# Reading a Nanobody Interface, One Substitution at a Time

The target is an unannotated protein from a freshwater metagenome, possibly one domain of a longer chain.

Target sequence: MAPVQVRGIPVAEAFEPYLLDLVKKFKKAGIRADIDTSDDRMQKKIRNAQLEKIPYMMIVGEDDQKAGTVSFRYRNGDQKNGINVDQAIEEILLAIKNRTQI

Starting nanobody, numbered straight along the chain, as is the target: EVQLVESGGGLVQPGGSLRLSCAASGSISSDNDMAWYRQAPGKGRELVAGIFPGRFTAYADSVKGRFTISRDNAKNTLYLQMNSLRPEDTAVYYCAFDDYTSRRGRLKLYWGQGTLVTVSS

Here is the predicted structure of the unmutated complex.
Amino acid sequence: MAPVQVRGIPVAEAFEPYLLDLVKKFKKAGIRADIDTSDDRMQKKIRNAQLEKIPYMMIVGEDDQKAGTVSFRYRNGDQKNGINVDQAIEEILLAIKNRTQI
Amino acid sequence: EVQLVESGGGLVQPGGSLRLSCAASGSISSDNDMAWYRQAPGKGRELVAGIFPGRFTAYADSVKGRFTISRDNAKNTLYLQMNSLRPEDTAVYYCAFDDYTSRRGRLKLYWGQGTLVTVSS
């Protein structure tokens, strides 16, 4: 089974529908993506994804939903907030092709 | 705003021990996550250990059983006790504080300047 590349993590349950739509879009682009809809706190979801060594944590909240953007935490701890969805997909596809760019 | 200052790094022989400290200033809540990352020469930065609310801790497989993370909330200080050190533990060690904005979804991770640990004969 191939490992997950992008883990969706909603800040709150209210943002799960937006995040599910994003996960579908990432999957259509050929990215292995899922969502953590567990009853855990967001912080625990982020920690678990980091310990699983998932390279991209896609995090969405109110500002992202309103702007139609996404925010990412990377495995190395770096963050990018408010990224255009299509641009994010392009960047991740390129990094996957290169194996280590992010 | 939060500021983080690491200390305790140095040169140590294989099998030795070091204790890293990270002094945090500013508004620090025990509900926020803190962690140690490290960056070895020529490598990307990686998570070493995290400490979370409820005294939950987690470790990278490479350090389990040798390193212990702890937090003193009264002193706003994060610690990393490193035992049985190996040459592959050589890296700059960074303290990190994860500041979660509530429903707005914009995360901010604060970093210290780093402290160098060299494990060599």
């Amino acid at each position: 089974m191939a490992p997950v590349q992008v883990r969706g993590i909603p800040v709150a349950e209210a943002f799960e529908p937006y995040l599910l739509d994003l996960v579908k879009k990432f999957k259509k682009a050929g990215i292995r993506a899922d969502i953590d809809t567990s009853d855990d706190r967001m912080q625990k979801k982020i920690r678990n994804a980091q310990l699983e060594k998932i390279p991209y944590m896609m995090i969405v909240g109110e500002d992202d939903q309103k702007a139609g953007t996404v925010s990412f935490r990377y495995r190395n701890g770096d963050q990018k907030n408010g990224i255009n969805v299509d641009q994010a997909i392009e960047e991740i596809l390129l990094a996957i092709k290169n194996r280590t760019q992010i | 705003e939060v500021q983080l200052v690491e200390s305790g790094g140095g040169l140590v022989q294989p099998g030795g021990s070091l204790r890293l400290s990270c002094a945090a200033s500013g508004s620090i809540s025990s509900d926020n996550d803190m962690a140690w990352y490290r960056q070895a020469p020529g490598k990307g930065r990686e998570l070493v250990a995290g400490i979370f609310p409820g005294r939950f801790t987690a470790y990278a497989d490479s350090v389990k059983g040798r390193f212990t993370i702890s937090r003193d909330n009264a002193k706003n200080t994060l610690y990393l006790q490193m035992n049985s050190l190996r040459p592959e533990d050589t890296a700059v060690y960074y303290c990190a504080f994860d500041d979660y904005t509530s429903r707005r979804g914009r995360l901010k991770l604060y970093w210290g300047q780093g402290t160098l640990v060299t494990v060599s004969s």

Every structure and every effect below is computed, not measured: each reported effect rests on an interface score from a structure prediction model.

## Across the three loops

The starting design is the first incumbent. Its Asp33, in CDR1, packs on the target's Arg47 and forms a salt bridge with it; Phe52, in CDR2, packs on the same arginine. Suppose someone swapped in Asp33 to Thr and Phe52 to Leu. Would that be an upgrade for binding?

No, a predicted downgrade, and the incumbent stays. The model gives the variant no placement firm enough to read new contacts from. Threonine carries no charge to answer Arg47, which may be part of the loss, but the two substitutions cannot be separated here.

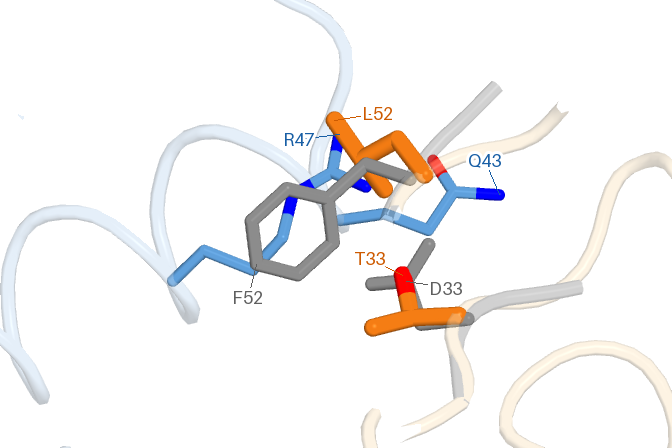
Asp33 to Thr and Phe52 to Leu, laid onto the earlier design's pose, with the old side chains gray, the new ones orange, and the target's Gln43 and Arg47 blue. In every panel, a dashed line is a polar contact in that particular model; the text counts only contacts that most of the models share.

The next step takes Asp33 alone, with the same packing and salt bridge to the target's Arg47. Is the effect of Asp33 to Tyr on affinity positive, negative, or null?

Negative, by prediction, so the incumbent is unchanged. Again the variant's pose is too uncertain to show what Tyr33 touches. A likely reason is that tyrosine, though large and aromatic, is neutral where the aspartate's charge had an arginine to pair with.

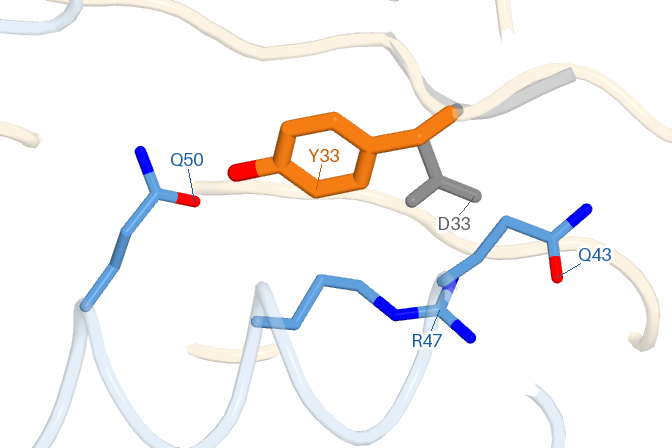
Asp33 to Tyr, laid onto the earlier design's pose, near the target's Gln43, Arg47 and Gln50.

Now three positions change together. Phe52 packs on the target's Arg47, Tyr59 (CDR2) only grazes Leu51, and Leu107 (CDR3) packs on Met42 and Gln79 while its backbone hydrogen-bonds to Asn81. Say whether Phe52 to Ser, Tyr59 to Phe and Leu107 to Glu hurts or helps the binder's binding to the target.

It is predicted to hurt, and the incumbent holds. No reliable new contacts can be read, and none of the three can be singled out. Glu107 would put a charge where a greasy side chain sat, a plausible contributor.

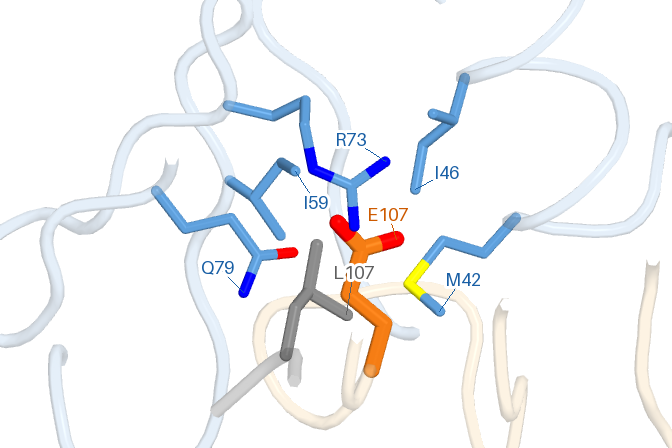
Leu107 to Glu, laid onto the earlier design's pose, near the target's Met42, Ile46, Ile59, Arg73 and Gln79.

In the same incumbent, Asp33 holds the target's Arg47, Tyr100 (CDR3) packs on Met42, Gln43 and Ile46, and Arg103 (CDR3) pairs backbone to backbone with Glu62. Comment on whether Asp33 to Tyr, Tyr100 to Gly and Arg103 to Leu favours or disfavours binding to the target.

The prediction is that it disfavours binding; the incumbent stays. The pose is once more unsettled. Asp33 to Tyr already looked harmful alone, and Gly100 has no side chain with which to replace tyrosine's packing, but the shares of the loss remain unknown.

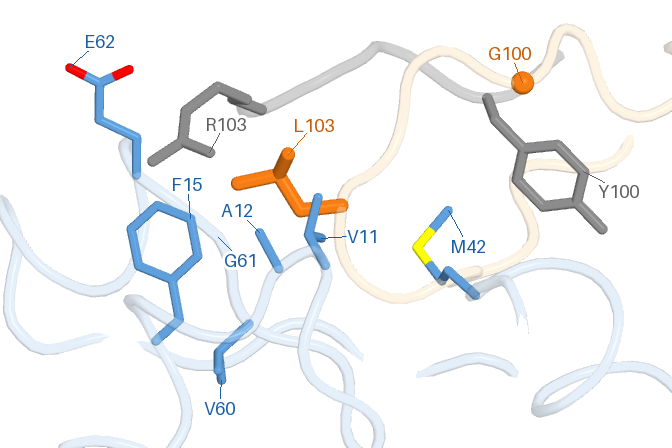
Tyr100 to Gly and Arg103 to Leu, laid onto the earlier design's pose, near the target's Val11, Ala12, Phe15, Met42, Val60, Gly61 and Glu62.

## The CDR2 loop

Phe56 has no lasting contact with the target, and Ala58 merely brushes Leu51. Will Phe56 to Asp with Ala58 to Gly let the binder engage the target more strongly?

Yes, much more strongly, according to the model, and this variant becomes the incumbent. Asp56 forms a salt bridge with the target's Lys44, while Gly58 still only brushes Leu51. The new pairing of opposite charges is the natural explanation, although neither substitution is tested alone.

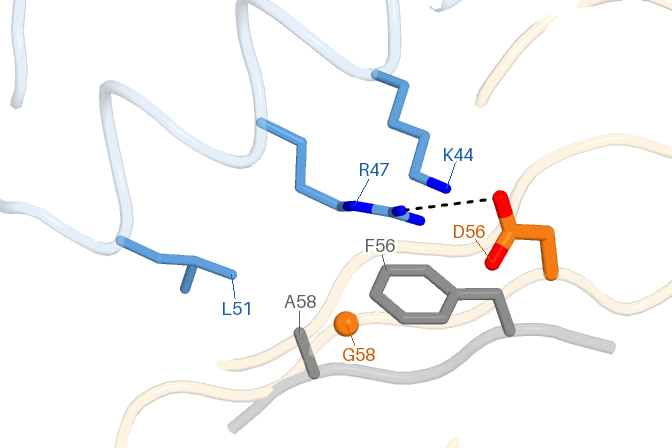
Phe56 to Asp and Ala58 to Gly, near the target's Lys44, Arg47 and Leu51.

In this new incumbent, Phe52 packs on the target's Gln43, Lys44 and Arg47. Relative to the running best, is the Phe52 to Asp variant a tighter or a looser binder of the target?

Tighter, and by a large predicted margin, so it is carried forward. Asp52 forms a salt bridge with the target's Arg41, and the binder's Asp33 gains one with Arg47. With several basic target residues close by, an acid probably suits this spot better than an aromatic ring.

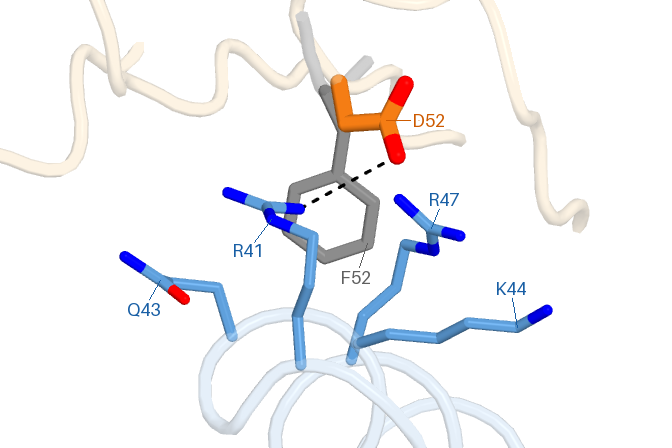
Phe52 to Asp, near the target's Arg41, Gln43, Lys44 and Arg47.

## CDR1 and CDR2 side by side

Asp33 now forms salt bridges with both Arg41 and Arg47 of the target and packs on Gln43. Suppose someone swapped in Asp33 to Glu. Would that be an upgrade for binding?

No, more of a wash in the prediction, and the incumbent stays. Glu33 keeps Gln43 and the bridge to Arg47 but drops the one to Arg41. In exchange, the backbone of the binder's Asn32 hydrogen-bonds to Arg41, and Asp52 packs on it. Keeping the negative charge seems to be what preserves binding.

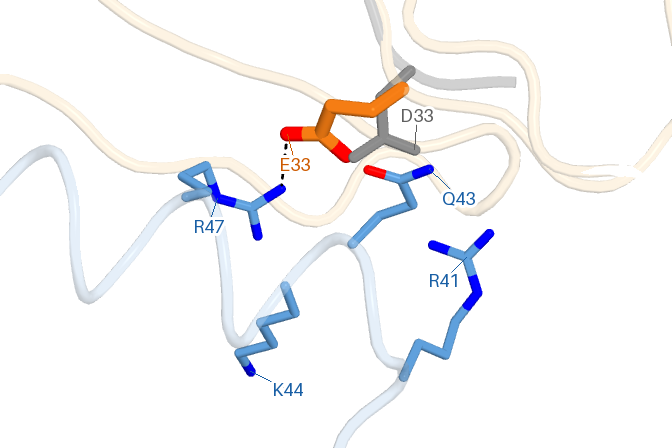
Asp33 to Glu, near the target's Arg41, Gln43, Lys44 and Arg47.

Three lightly used CDR2 positions come next: Gly50 and Thr57 graze the target's Arg47, and Gly58 grazes Arg47 and Leu51. Is the effect of Gly50 to Pro, Thr57 to Pro and Gly58 to Asp on affinity positive, negative, or null?

Negative, and severely so by prediction; the incumbent is kept. Pro50 packs on Arg47, Pro57 has no lasting contact, and Asp58 bridges to Lys44 and Arg47 while packing on Leu51. Yet Asp56 loses its own bridges to those two basic residues. The new acid appears to displace the old one instead of adding to it, though the prolines may also matter.

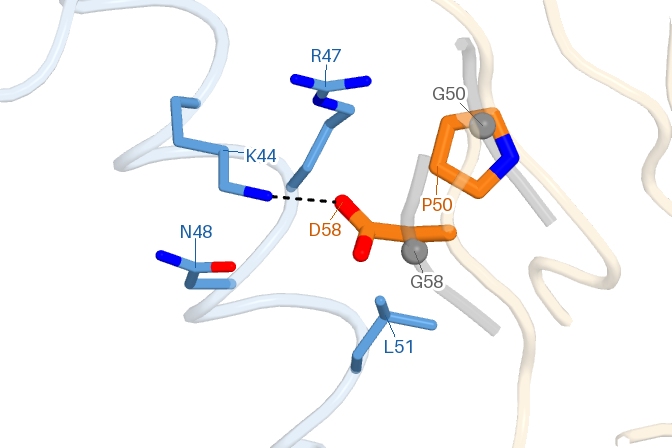
Gly50 to Pro and Gly58 to Asp, near the target's Lys44, Arg47, Asn48 and Leu51.

## CDR2 and CDR3

Gly58 lies lightly against the target's Arg47 and Leu51, and Gly105 (CDR3) lightly against Val11, Gly61, Asp64, Ser71 and Asn81. Say whether Gly58 to Ala with Gly105 to Ala hurts or helps the binder's binding to the target.

It hurts, the model predicts, and the incumbent remains. Ala58 packs on Arg47, and Ala105 on Val11 and Val60, but the binder's Arg104 loses its backbone pairing with Asp63. Even a small added side chain may be too much in a close fit; which alanine matters is unclear.

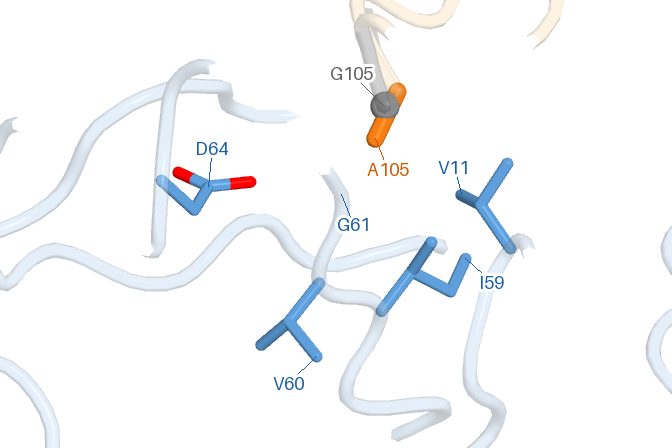
Gly105 to Ala, near the target's Val11, Ile59, Val60, Gly61 and Asp64.

In the incumbent, Pro53 (CDR2) grazes the target's Arg41, Tyr100 packs on Val11, Met42 and Gln43, and Leu109 (CDR3) packs on Gly77. Comment on whether Pro53 to Asn, Tyr100 to Phe and Leu109 to Ile favours or disfavours binding to the target.

It is predicted to favour binding, by a plain margin, and becomes the incumbent. Phe100 keeps all of tyrosine's contacts, Ile109 packs on Gln79 instead of Gly77, and Asn53 touches nothing lastingly. Asp56 also packs on Lys44, while Arg106 loses its bridge to Asp64 and its packing on Asn81. These mixed changes do not explain the gain, and no single substitution can claim it.

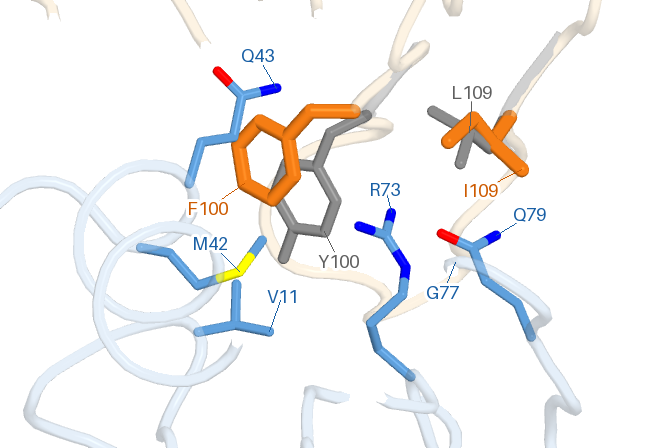
Tyr100 to Phe and Leu109 to Ile, near the target's Val11, Met42, Gln43, Arg73, Gly77 and Gln79.

## The CDR3 loop

Asp98 forms a salt bridge with the target's Arg73. Will Asp98 to Thr let the binder engage the target more strongly?

No, about as strongly, by prediction, so the incumbent stays. Thr98 hydrogen-bonds to Arg73, so a polar link survives without the charge, which may be enough here. Elsewhere contacts are traded: Asp31 gains a bridge to Arg41, while Asp33 loses its own to that residue and Asp56 loses its bridge to Lys44.

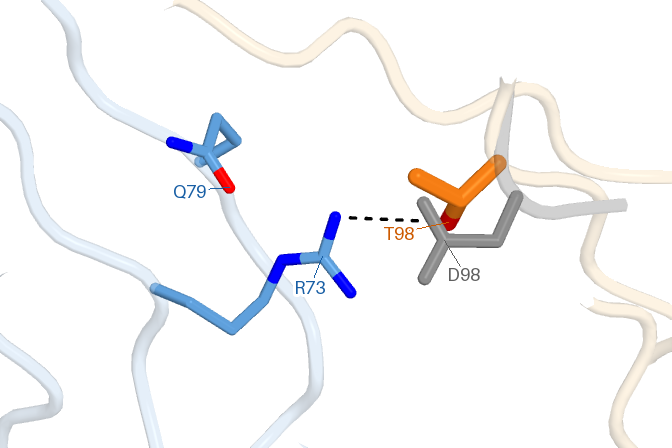
Asp98 to Thr, near the target's Arg73 and Gln79.

Leu107 packs on the target's Ile59 and Gln79, and its backbone hydrogen-bonds to Gln79 and Asn81. Relative to the running best, is the Leu107 to Ser variant a tighter or a looser binder of the target?

Looser, the model expects, and the incumbent is retained. Ser107 hydrogen-bonds to Arg73 but gives up the listed packing and backbone bonds, and Arg104 loses its backbone pairing with Asp63. Arg106 regains its bridge to Asp64, evidently without making up the difference. Serine is probably too small and polar to replace leucine beside Ile59.

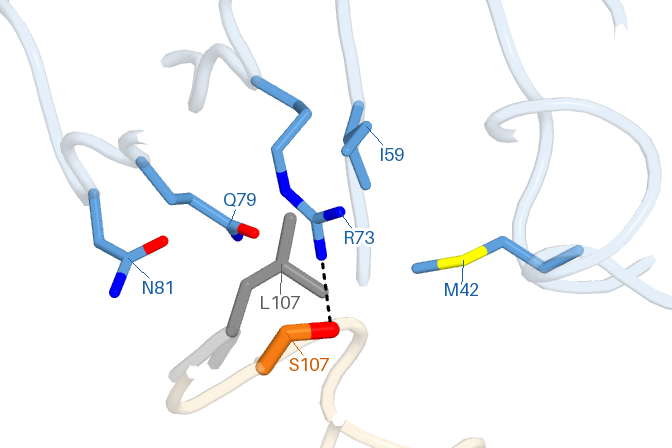
Leu107 to Ser, near the target's Met42, Ile59, Arg73, Gln79 and Asn81.

## CDR1 and CDR3

Asp33 still bridges to the target's Arg41 and Arg47 and packs on Gln43. Suppose someone swapped in Asp33 to Asn. Would that be an upgrade for binding?

No, a predicted downgrade; the incumbent stands. Asn33 packs on Gln43 and hydrogen-bonds to Arg47, but both salt bridges are gone. Asparagine is close to aspartate in size, so the missing charge is the likeliest cause.

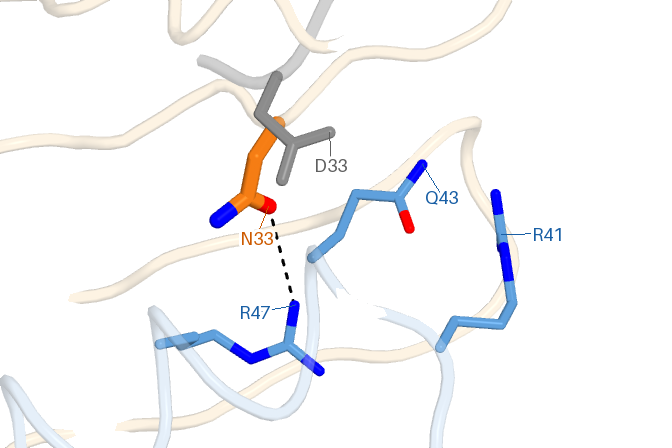
Asp33 to Asn, near the target's Arg41, Gln43 and Arg47.

Gly105 sits lightly among several target residues, including Val11 and Gly61, and Ile109 packs on Gln79. Is the effect of Gly105 to Ala with Ile109 to Asp on affinity positive, negative, or null?

Negative, with a large predicted loss, so nothing is carried forward. Ala105 still makes only light contact. Asp109 forms a salt bridge with Arg73, but Arg104 loses its backbone pairing with Asp63, and Leu107 its packing on Ile59. Asp98 already serves Arg73, so a second acid may add little; the two substitutions remain unseparated.

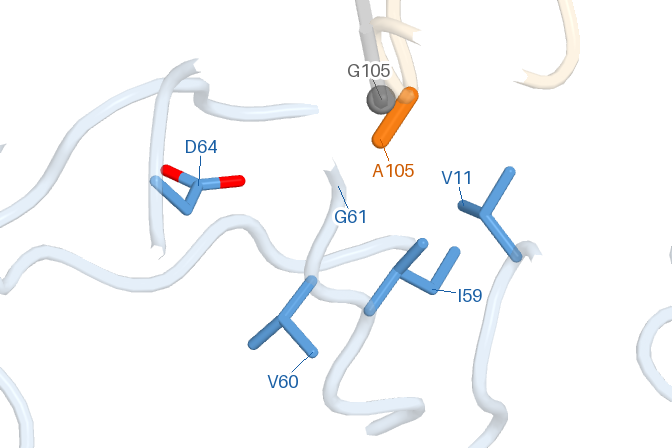
Gly105 to Ala, near the target's Val11, Ile59, Val60, Gly61 and Asp64.

Asp33 makes its two bridges, Ser102 (CDR3) grazes the target's Val11, and Ile109 packs on Gln79. Say whether Asp33 to Glu, Ser102 to Pro and Ile109 to Asp hurts or helps the binder's binding to the target.

It hurts, by prediction, and the incumbent stays. Glu33 keeps Arg47 but not Arg41, Pro102 has no lasting contact, and Asp109 only grazes Gly77 and Gln79. Arg103 and Arg104 lose their backbone pairings with Glu62 and Asp63. Proline's stiffness beside Arg103 may contribute, but the combination hides each share.

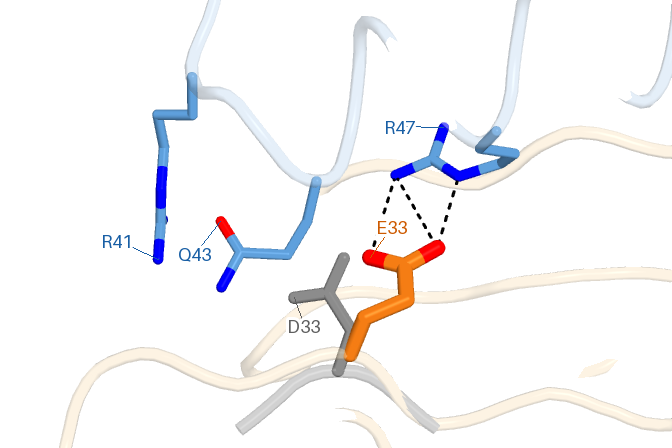
Asp33 to Glu, near the target's Arg41, Gln43 and Arg47.

Asp98 bridges to the target's Arg73, and Ile109 packs on Gln79. Comment on whether Asp98 to Thr with Ile109 to Asp favours or disfavours binding to the target.

It strongly disfavours binding in the model, and the incumbent is unchanged. Asp109 takes over the bridge to Arg73, while Thr98 barely reaches that residue. Since Asp98 to Thr alone was neutral, suspicion falls on Asp109, or on the pairing: a charge has replaced a greasy side chain.

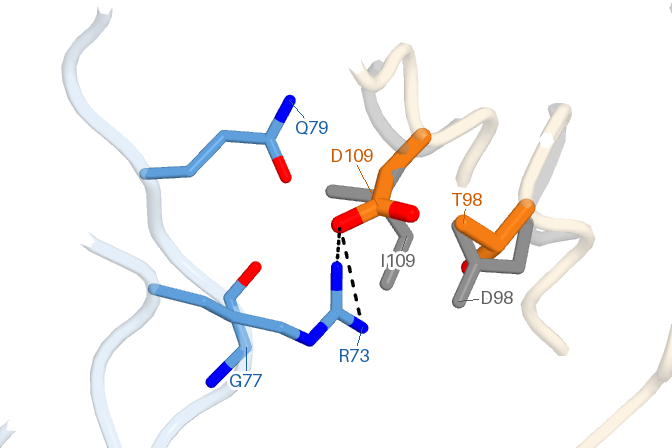
Asp98 to Thr and Ile109 to Asp, near the target's Arg73, Gly77 and Gln79.

## The final complex

The overall best is the incumbent formed by Pro53 to Asn, Tyr100 to Phe and Leu109 to Ile, on top of the earlier Asp52, Asp56 and Gly58. It is predicted to bind far more strongly than the starting design.

Final design: EVQLVESGGGLVQPGGSLRLSCAASGSISSDNDMAWYRQAPGKGRELVAGIDNGRDTGYADSVKGRFTISRDNAKNTLYLQMNSLRPEDTAVYYCAFDDFTSRRGRLKIYWGQGTLVTVSS

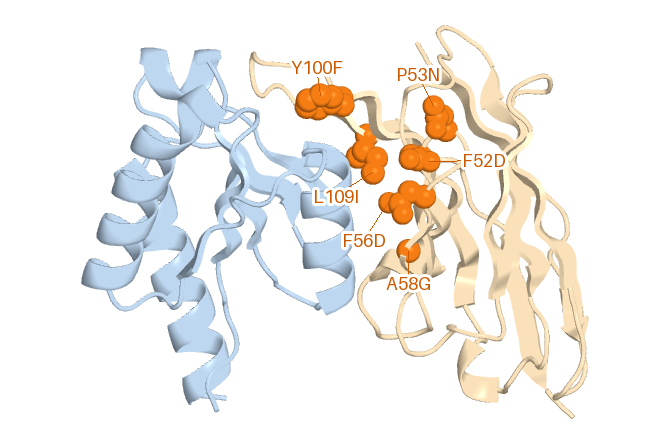
The whole final complex, with the target pale blue, the binder pale orange, and the side chains that differ from the start shown as orange spheres.

## What this target wants from a binder

The predictions favor acids facing the target's basic patch of Arg41, Lys44 and Arg47. Position 33 wants a negative charge: Asp and Glu score alike, while Asn and Tyr lose. Asp52 is a large gain over Phe, although it has no lasting contact in the final model, so its benefit may be indirect. Asp56 bridges to Lys44 and Arg47, but it arrived together with Gly58.

CDR3 needs greasy side chains at its center. Leu107 should stay, since Ser loses alone and Glu loses in company. Position 109 suits Ile or Leu; Asp there loses three times, always in combination. Phe100 does the packing work of Tyr. At position 98, Asp or Thr can hold Arg73.

Avoid neutralizing position 33 or placing a charge at 107 or 109. More tentatively, because the evidence comes only from combinations, leave Gly58 and Gly105 small and keep proline out of positions 50, 57 and 102. Above all, a new salt bridge is no guarantee of a gain: the model often shows one forming while established contacts are lost.